# Editing a nanobody against a Streptomyces pentapeptide repeat protein

The target, a pentapeptide repeat-containing protein from Streptomyces (possibly one domain of it): MPDSQEAAEALDRWAAGVDPLLDVAGMNLSRVDLSGSELANSLLSQAILHEAKLIKVDLYRSHLEGADFTGADLSGSTLVKSVLDHAVLRGANLNRVNLGSAEVSLVDARGASFRSAQLDGASFFDCQLQGADLSGASAQDTAFEVTMDEGTVVTGFNGVVFGPAKVVDEDGVRELDGPELQDWLNRRGAQVNVR

The starting binder, a nanobody: QVQLQESGGGLVQAGGSLRLSCTYSGQTDRPYSVGWFRQAPGKERETVATIGGTLGITQYADAVKGRFTISRDNAKDTVYLEMNSLKPEDTAVYYCASVRYLAGGVYPLNWGQGTQVTVSS

A model of the two together, with the target as the first chain:
Amino acid sequence: MPDSQEAAEALDRWAAGVDPLLDVAGMNLSRVDLSGSELANSLLSQAILHEAKLIKVDLYRSHLEGADFTGADLSGSTLVKSVLDHAVLRGANLNRVNLGSAEVSLVDARGASFRSAQLDGASFFDCQLQGADLSGASAQDTAFEVTMDEGTVVTGFNGVVFGPAKVVDEDGVRELDGPELQDWLNRRGAQVNVR
Amino acid sequence: QVQLQESGGGLVQAGGSLRLSCTYSGQTDRPYSVGWFRQAPGKERETVATIGGTLGITQYADAVKGRFTISRDNAKDTVYLEMNSLKPEDTAVYYCASVRYLAGGVYPLNWGQGTQVTVSS
């Protein structure tokens, strides 16, 4: 259970069936272990989840706007149709997550890991992916309007994505789309079509 | 609110097998998480096995591991408990319930009416 009494009580009330929806919006859930929980349709907007363990959690259609997952472990979780707009994912582990059709706008995901993640139909809009790891992630019809740098790993990243994306290096920022973005990604080991 | 109905109970000899069914209604767009529980005379109700709706995670009480199997058929909105190698101590009223999973904990919400299982020696 979380250290915050407010957050612990919200979880207990929901689990006992007192509340029909879990609402922990704005609450402190840092270092909580909720691994294996079924939290579909939950309200976690602006929750603080620093270093939380959320391994194999169901967050289907959950509201995660502005939630701070810095250093959290979300590996193996489903976030299908969730809303993560303005969330912070710095250093988070999103390996093998399913983000299908998720709304992912204005997210800071620097240093996050998305190894083998499923991104089909997700909308990454104005997201920071500098230093992020997309190894083996798959994307079908994924909006990919992100910022990347030389630290962004795209080995085995595959599928169909839509740009434009920004690439940051020592010479500045370049906005790439179409064949240029496709070449940038695929020279680094991706297998994507940019449409 | 979900409604659950158990069936398949009865009298069986020790070493025998029985399959319980739990049919549920009050559907959402996702399958319910369901658990089987049992209560022997003079004892408290205990968890037997659970199955998650979305994640498909199953859990078993130590006393039934290797003998009981929980499964589901979403087309029929039904959860099954296959009970093999039955023992007299398995004699109880068996209940199904909808459950919530939180951090490894199982929290029953809505209960069925129960079905009697009697294992004779």
């Amino acid at each position: 259970m979380p250290d915050s009494q407010e957050a612990a009580e919200a979880l207990d009330r929901w689990a006992a069936g007192v509340d029909p929806l879990l609402d922990v919006a704005g609450m402190n859930l840092s270092r909580v272990d909720l691994s294996g929980s079924e939290l579909a349709n939950s309200l976690l907007s602006q929750a603080i989840l620093h270093e939380a363990k959320l391994i194999k959690v169901d967050l289907y259609r959950s509201h995660l706007e502005g939630a701070d997952f810095t250093g959290a472990d979300l590996s193996g979780s489903t976030l299908v149709k969730s809303v993560l707009d303005h969330a912070v994912l710095r250093g988070a582990n999103l390996n093998r997550v399913n983000l299908g059709s998720a709304e992912v706008s204005l997210v800071d995901a620097r240093g996050a890991s998305f190894r083998s993640a499923q991104l089909d139909g997700a909308s990454f809009f104005d997201c920071q992916l500098q230093g992020a790891d997309l190894s083996g992630a798959s994307a079908q019809d994924t909006a990919f309007e992100v910022t990347m740098d030389e630290g962004t790993v795209v080995t085995g990243f595959n599928g169909v994505v839509f740009g434009p994306a920004k690439v940051v290096d020592e010479d500045g920022v370049r906005e790439l789309d179409g064949p240029e973005l496709q070449d940038w990604l695929n020279r680094r080991g991706a297998q994507v079509n940019v449409r | 609110q979900v409604q659950l109905q158990e069936s398949g109970g009865g009298l069986v000899q020790a070493g025998g097998s029985l399959r319980l069914s739990c049919t549920y209604s009050g559907q959402t767009d996702r399958p319910y998480s369901v658990g089987w529980f049992r209560q022997a005379p003079g004892k408290e109700r205990e968890t037997v096995a659970t199955i998650g709706g979305t994640l498909g995670i199953t859990q078993y009480a130590d006393a039934v591991k290797g003998r009981f199997t929980i499964s589901r058929d979403n087309a029929k909105d039904t959860v099954y408990l296959e009970m093999n190698s039955l023992k007299p101590e398995d004699t109880a009223v068996y209940y199904c319930a909808s459950v919530r999973y939180l951090a490894g904990g199982v929290y029953p919400l809505n209960w069925g009416q129960g079905t009697q299982v009697t294992v004779s020696s």

The site combined a helical patch on the target, including L11, W14 and A15, with loops carrying D19 and P20, the stretch from D33 to N41, and K56 to Y60. The nanobody's CDR1 and CDR2 faced the target's acidic E38 and D58, while CDR3 ran from E38 across to the helix. Residues are numbered sequentially along each chain, not by an antibody scheme. All structures and outcomes here came from a predictive model, and real binding may differ.

## Round 1: positions 52 and 104

The edits were G to R at position 52 in CDR2 and G to L at position 104 in CDR3, and the predicted outcome was a large loss of binding. Both glycines had only brushed the target. R52 lay against the target's E38 and hydrogen-bonded to its G36 backbone, while L104 found no lasting partner, and the binder's L55 lost touch with the target's D58. Glycine allows tight turns and close approach, so either larger side chain may have strained its loop.

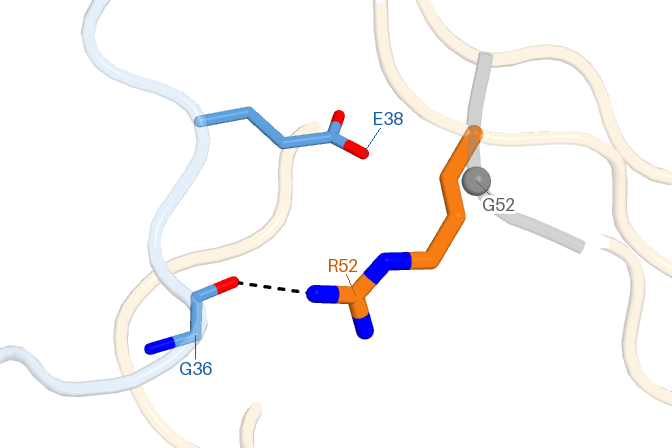
G to R at position 52 near the target's G36 and E38, with the old side chain gray, the new one orange and target residues blue. The close-ups each come from a single predicted structure, whose polar contacts are dashed; the discussion ignores those that don't recur across predictions.

## Round 2: positions 30 and 52

With R to K at position 30 in CDR1 and G to Y at position 52, predicted affinity fell sharply. R30 had formed a salt bridge with the target's D58 and rested against its Y60. Lysine kept the charge but lost the bridge, and Y52 merely grazed the target's G36. The binder's G53 also lost its backbone hydrogen bond to the target's E38, suggesting that bulk at 52 had displaced the loop.

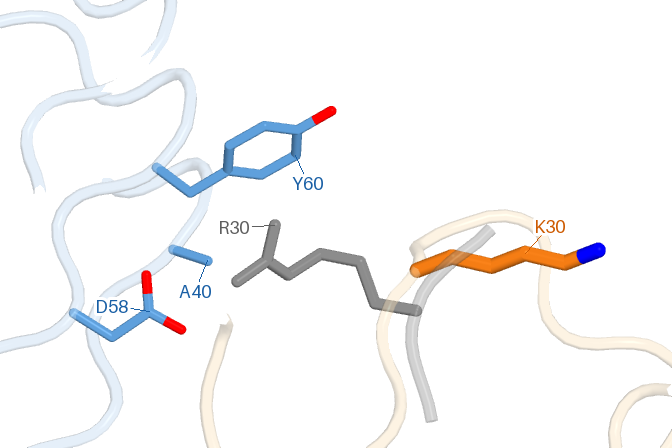
R to K at position 30, with the target's A40, D58 and Y60.

## Round 3: positions 33 and 100

Taken together, S to N at position 33 in CDR1 and R to P at position 100 in CDR3 were a major predicted setback. The model could not place this variant reliably. S33 had hydrogen-bonded to the target's E38. R100 had lain against the target's W14 and A15 while hydrogen-bonding to the backbone of W14, D19 and P20. Proline can supply neither that reach nor those bonds, though the change at 33 may also have mattered.

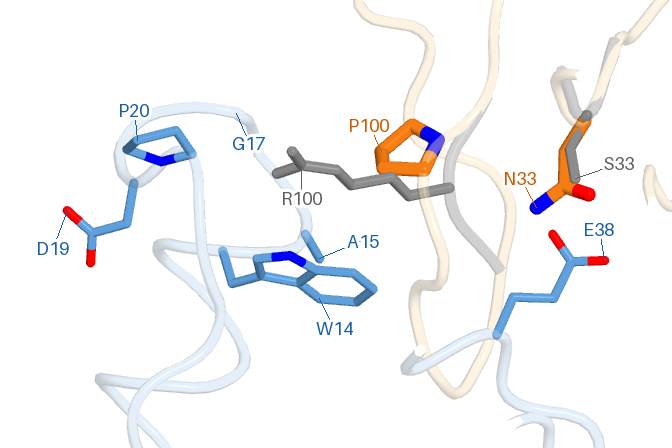
R to P at position 100 and S to N at position 33, laid onto the earlier design's pose, with the target's W14, D19, P20 and E38.

## Round 4: positions 30 and 52

The binder bearing R to L at position 30 and G to H at position 52 was predicted to engage less tightly than the best design so far. L30 still touched the target's Y60 but could not pair with its D58. H52 met the target's G36 backbone and E38, much as arginine had, and the binder's D29 gained a salt bridge to the target's R61. These additions apparently did not offset the lost charge pair or the lost glycine.

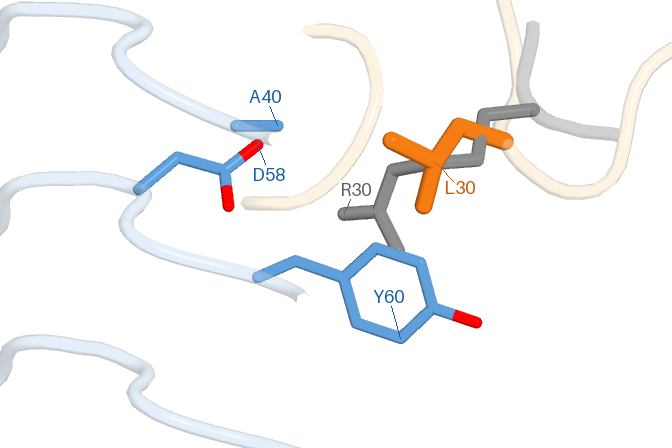
R to L at position 30, with the target's A40, D58 and Y60.

## Round 5: positions 55 and 101

Next came L to Q at position 55 in CDR2 and Y to H at position 101 in CDR3. Predicted affinity was about the same, and the starting design stayed in place. Glutamine gave up leucine's snug fit against the target's V57 and D58. H101 kept tyrosine's packing and backbone-to-backbone hydrogen bond with the target's E38 and added a side-chain bond to it. A small loss and a small gain may have cancelled.

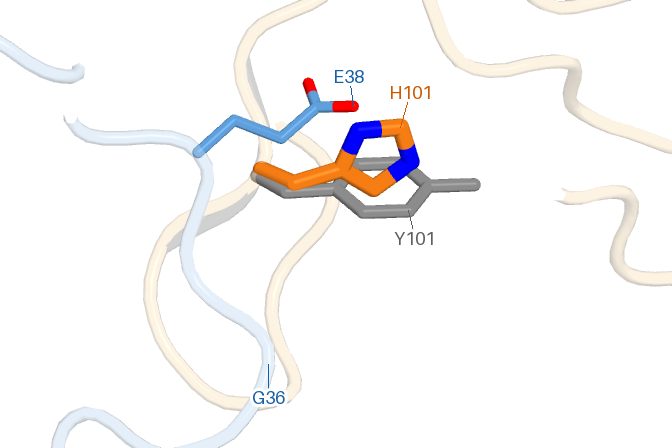
Y to H at position 101, with the target's G36 and E38.

## Round 6: positions 32 and 103

Modelling suggested that, upon Y to K at position 32 in CDR1 and A to G at position 103 in CDR3, the binder gained affinity. Both edits were carried forward.

Position 32 had no steady contact before or after. G103 kept the backbone hydrogen bond to the target's S37 but gave up alanine's contact with L34, which the binder's L102 took over. The binder's I57 also settled against the target's G36. Removing the methyl group may have let CDR3 seat better, although lysine could have helped indirectly, since the target is acidic.

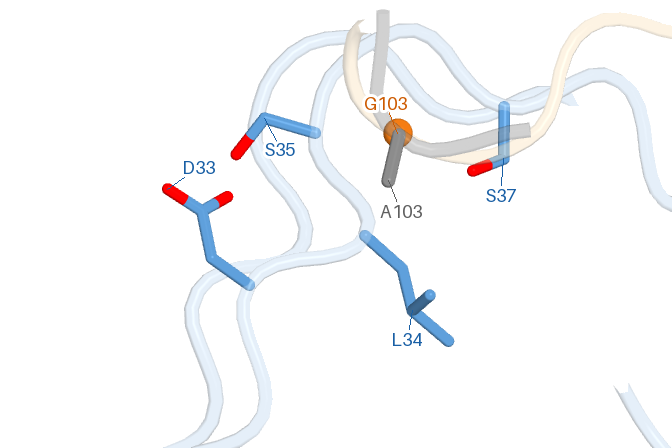
A to G at position 103, with the target's D33, L34, S35 and S37.

## Round 7: positions 54 and 100

For T to H at position 54 in CDR2 and R to F at position 100, the computed result was a large loss, with no trustworthy placement on the target. T54 had hydrogen-bonded to the target's D58. Phenylalanine could in principle cover the target's W14, but it has no donors for the backbone oxygens that R100 had reached, which was plausibly the greater cost.

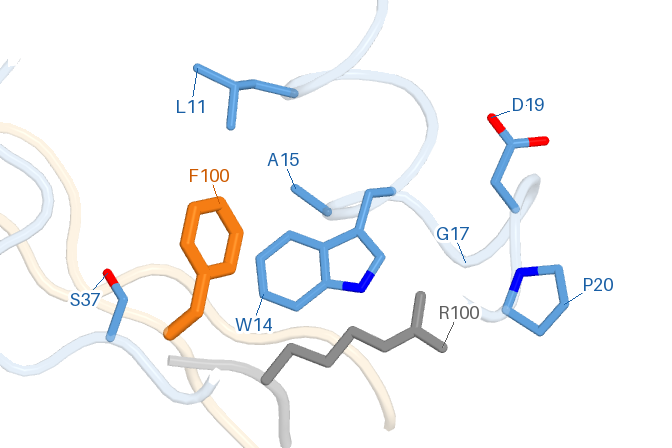
R to F at position 100, with the target's W14, A15, D19 and P20.

## Round 8: positions 55 and 100

Under L to I at position 55 and R to A at position 100, expected affinity dropped steeply, and the binding mode was again uncertain. Alanine removed nearly all of the side chain that had gripped the end of the target's helix. Isoleucine, which branches nearer the backbone than leucine, may also have fitted poorly against the target's V57 and D58.

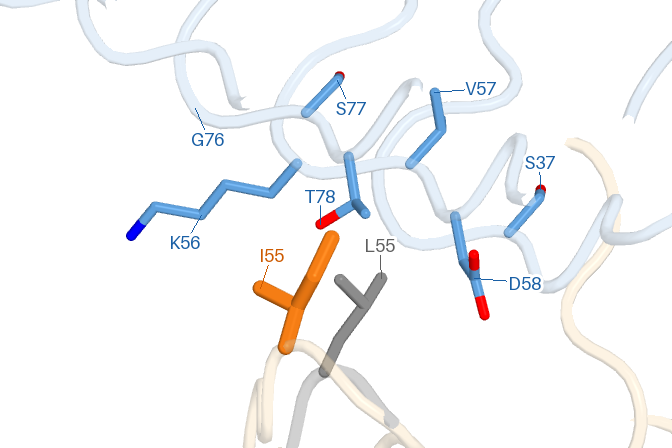
L to I at position 55, with the target's K56, V57, D58 and T78.

## Round 9: positions 102 and 103

In CDR3, L to I at position 102 and G to Y at position 103 amounted to a severe predicted setback. I102 kept leucine's contacts with the target's L11, W14 and L34 and added A15. Y103 reached the target's M1, P2, L11 and V32 and hydrogen-bonded to its D12 and D33. However, the backbone bond from 103 to the target's S37 disappeared, as did that from the binder's Y101 to E38. I would infer that the ring pulled CDR3 out of register, and that the added surface could not compensate.

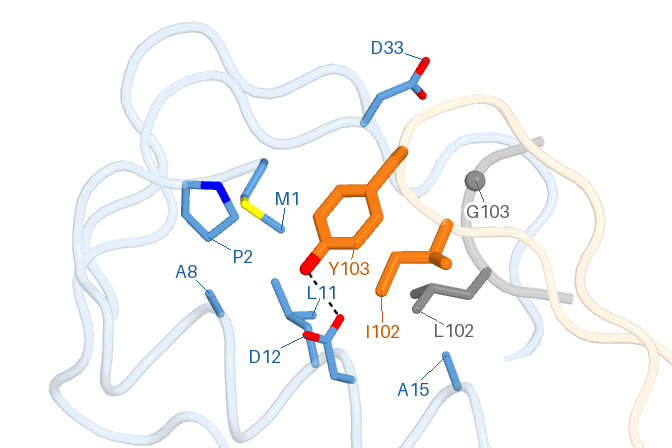
L to I at position 102 and G to Y at position 103, with the target's M1, P2, L11, D12, A15 and D33.

## Round 10: positions 55 and 107

A variant carrying L to R at position 55 and Y to R at position 107 in CDR3 was predicted to bind far less tightly than the best design so far. L55 had rested on the target's V57 and D58, and Y107 on its A15. Trading these packing residues for flexible, charged ones may have loosened both ends of the interface, but the model gave no dependable structure to check.

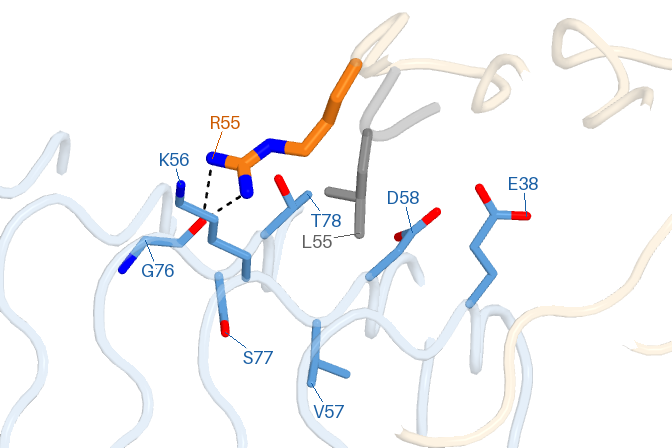
L to R at position 55, with the target's E38, K56, V57 and D58.

## Round 11: positions 57 and 107

This round paired I to L at position 57 in CDR2 with Y to R at position 107. Predicted affinity worsened greatly. L57 only skimmed the target's G36, where isoleucine had sat firmly. R107 still touched the target's A15 and gained a salt bridge to its D12. The contacts did not explain so large a drop, though an exposed salt bridge often yields little net energy.

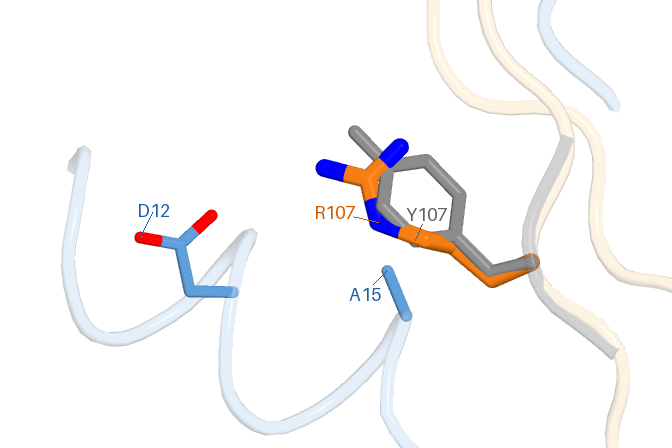
Y to R at position 107, with the target's D12 and A15.

## Round 12: positions 55 and 57

After L to S at position 55 and I to V at position 57, modelling indicated that the binder lost affinity. Serine fell short of the target's V57 and D58 and just grazed its E38, while the binder's new valine no longer reached the target's G36. Shortening both side chains probably left CDR2 with too little buried surface.

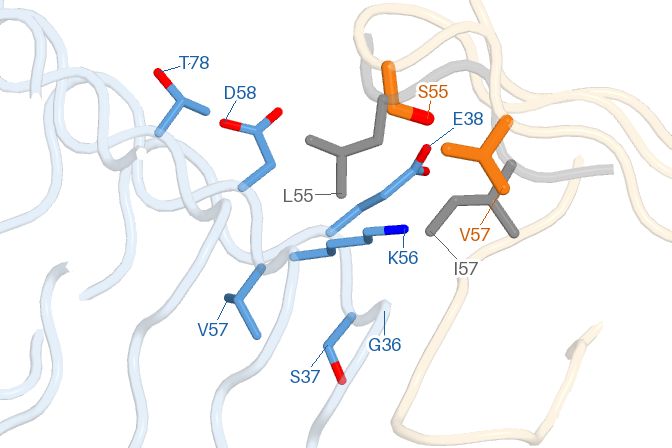
L to S at position 55 and I to V at position 57, with the target's G36, E38, V57 and D58.

## Round 13: positions 30 and 33

The predicted effect of R to Y at position 30 and S to T at position 33 was a loss. Y30 held neither of arginine's target partners, D58 and Y60, and T33 lost serine's hydrogen bond to the target's E38. CDR1 had thus let go of both acidic residues, a likely cause. Threonine does have a hydroxyl, but its methyl group may have turned it away.

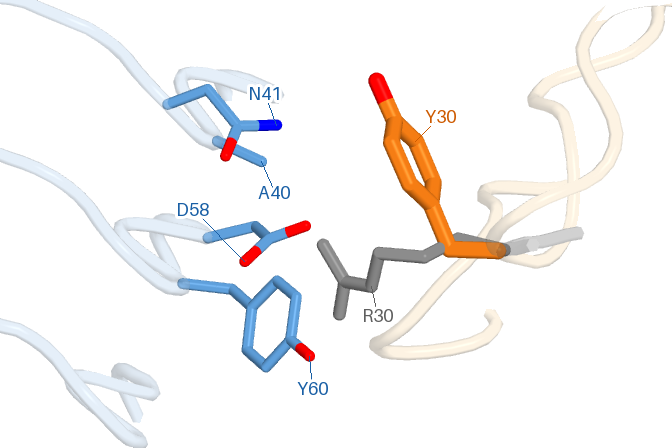
R to Y at position 30, with the target's A40, N41, D58 and Y60.

## Round 14: positions 53 and 109

With G to L at position 53 in CDR2 and L to T at position 109 in CDR3, computed affinity went far down, and no convincing complex emerged. G53 had come close enough to bond to the target's E38 through its backbone, whereas L109 had only lightly touched the target's A15 to G17. Crowding at 53 seemed the likelier cause, though neither edit was tried alone.

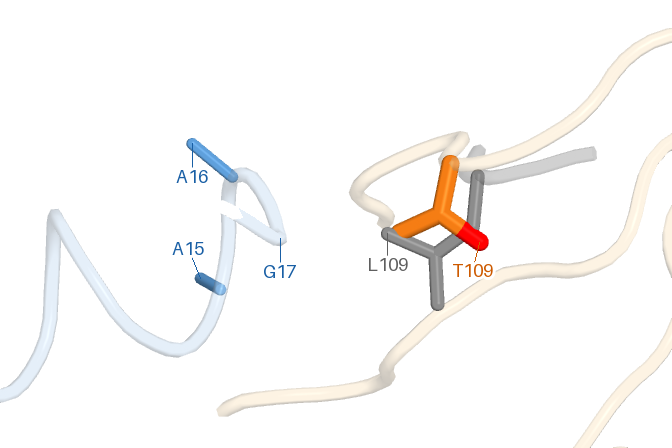
L to T at position 109, with the target's A15, A16 and G17.

## Round 15: positions 33 and 55

Combining S to N at position 33 with L to I at position 55 gave a large predicted setback, and the model could not settle on a pose. Each edit had previously accompanied a change at 100, but here R100 was intact. At least one therefore appeared harmful in its own right, perhaps by disturbing the bond to the target's E38 or the fit against its V57 and D58.

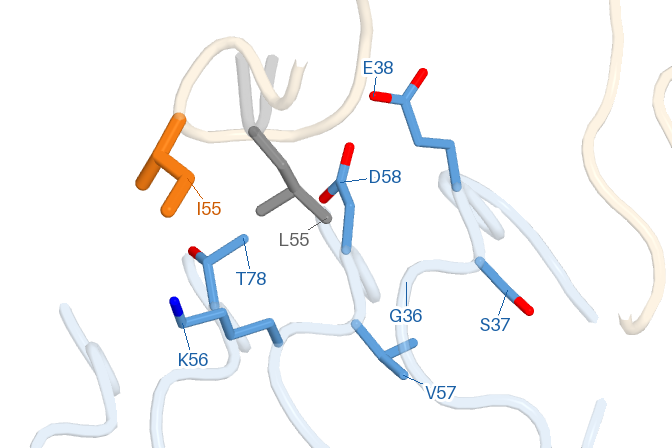
L to I at position 55, laid onto the earlier design's pose, with the target's E38, K56, V57 and D58.

## Round 16: positions 54 and 101

The binder bearing T to R at position 54 and Y to R at position 101 was predicted to engage more tightly than the best design so far, and both edits were kept.

R54 replaced threonine's hydrogen bond to the target's D58 with a salt bridge and lay against its Y60. The binder's R30 lost those same contacts, so R54 had effectively taken over its role, and the binder's I57 left the target's G36. R101 preserved the backbone bond and packing with the target's E38 and added a salt bridge. Both arginines plausibly suited this acidic surface, but their contributions could not be separated.

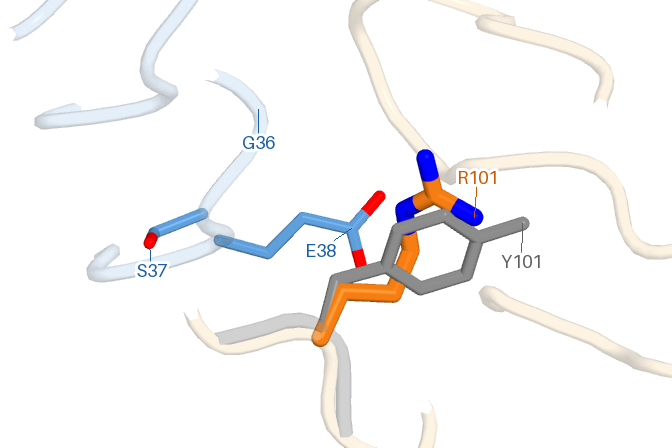
Y to R at position 101, with the target's G36, S37 and E38.

## The resulting design and what the target favors

The best design overall came from round 16 and carried K32, R54, R101 and G103. Its interface was modelled with confidence, and it was predicted to bind better than the start.

Its sequence: QVQLQESGGGLVQAGGSLRLSCTYSGQTDRPKSVGWFRQAPGKERETVATIGGRLGITQYADAVKGRFTISRDNAKDTVYLEMNSLKPEDTAVYYCASVRRLGGGVYPLNWGQGTQVTVSS

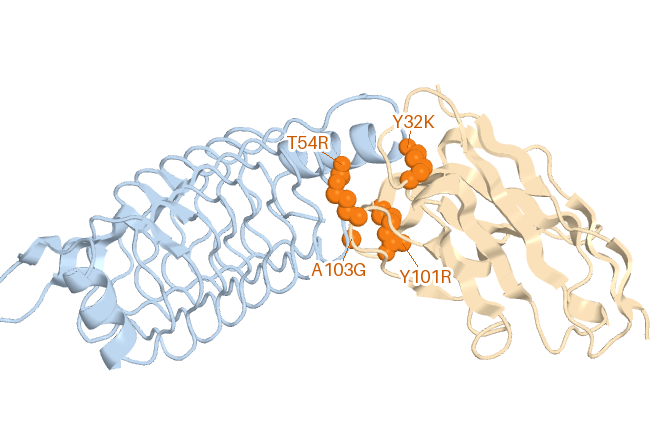
The final complex, with the target pale blue, the binder pale orange and side chains that differ from the start as orange spheres.

The predictions favored positive charge aimed at the target's D58 and E38. Arginine at binder position 54, or at 30 in earlier designs, served D58 and Y60. E38 was held by the binder's R101, the small hydroxyl of S33 and the backbone of G53. At the target's helix, the model favored R100 for its reach and its bonds to the backbone, with L102 covering the hydrophobic L11, W14 and L34 and Y107 over A15. Leucine at 55 supplied packing around the target's V57, although glutamine was tolerated alongside H101.

Because the edits came in pairs, the cautions rest on patterns. The predictions argued against replacing R100 or S33, adding bulk at the binder's glycines 52, 53, 103 and 104, and introducing arginine at 55 or 107. They favored compact loops that kept their backbone bonds to the target's S37 and E38, even over larger side chains that touched more of the target.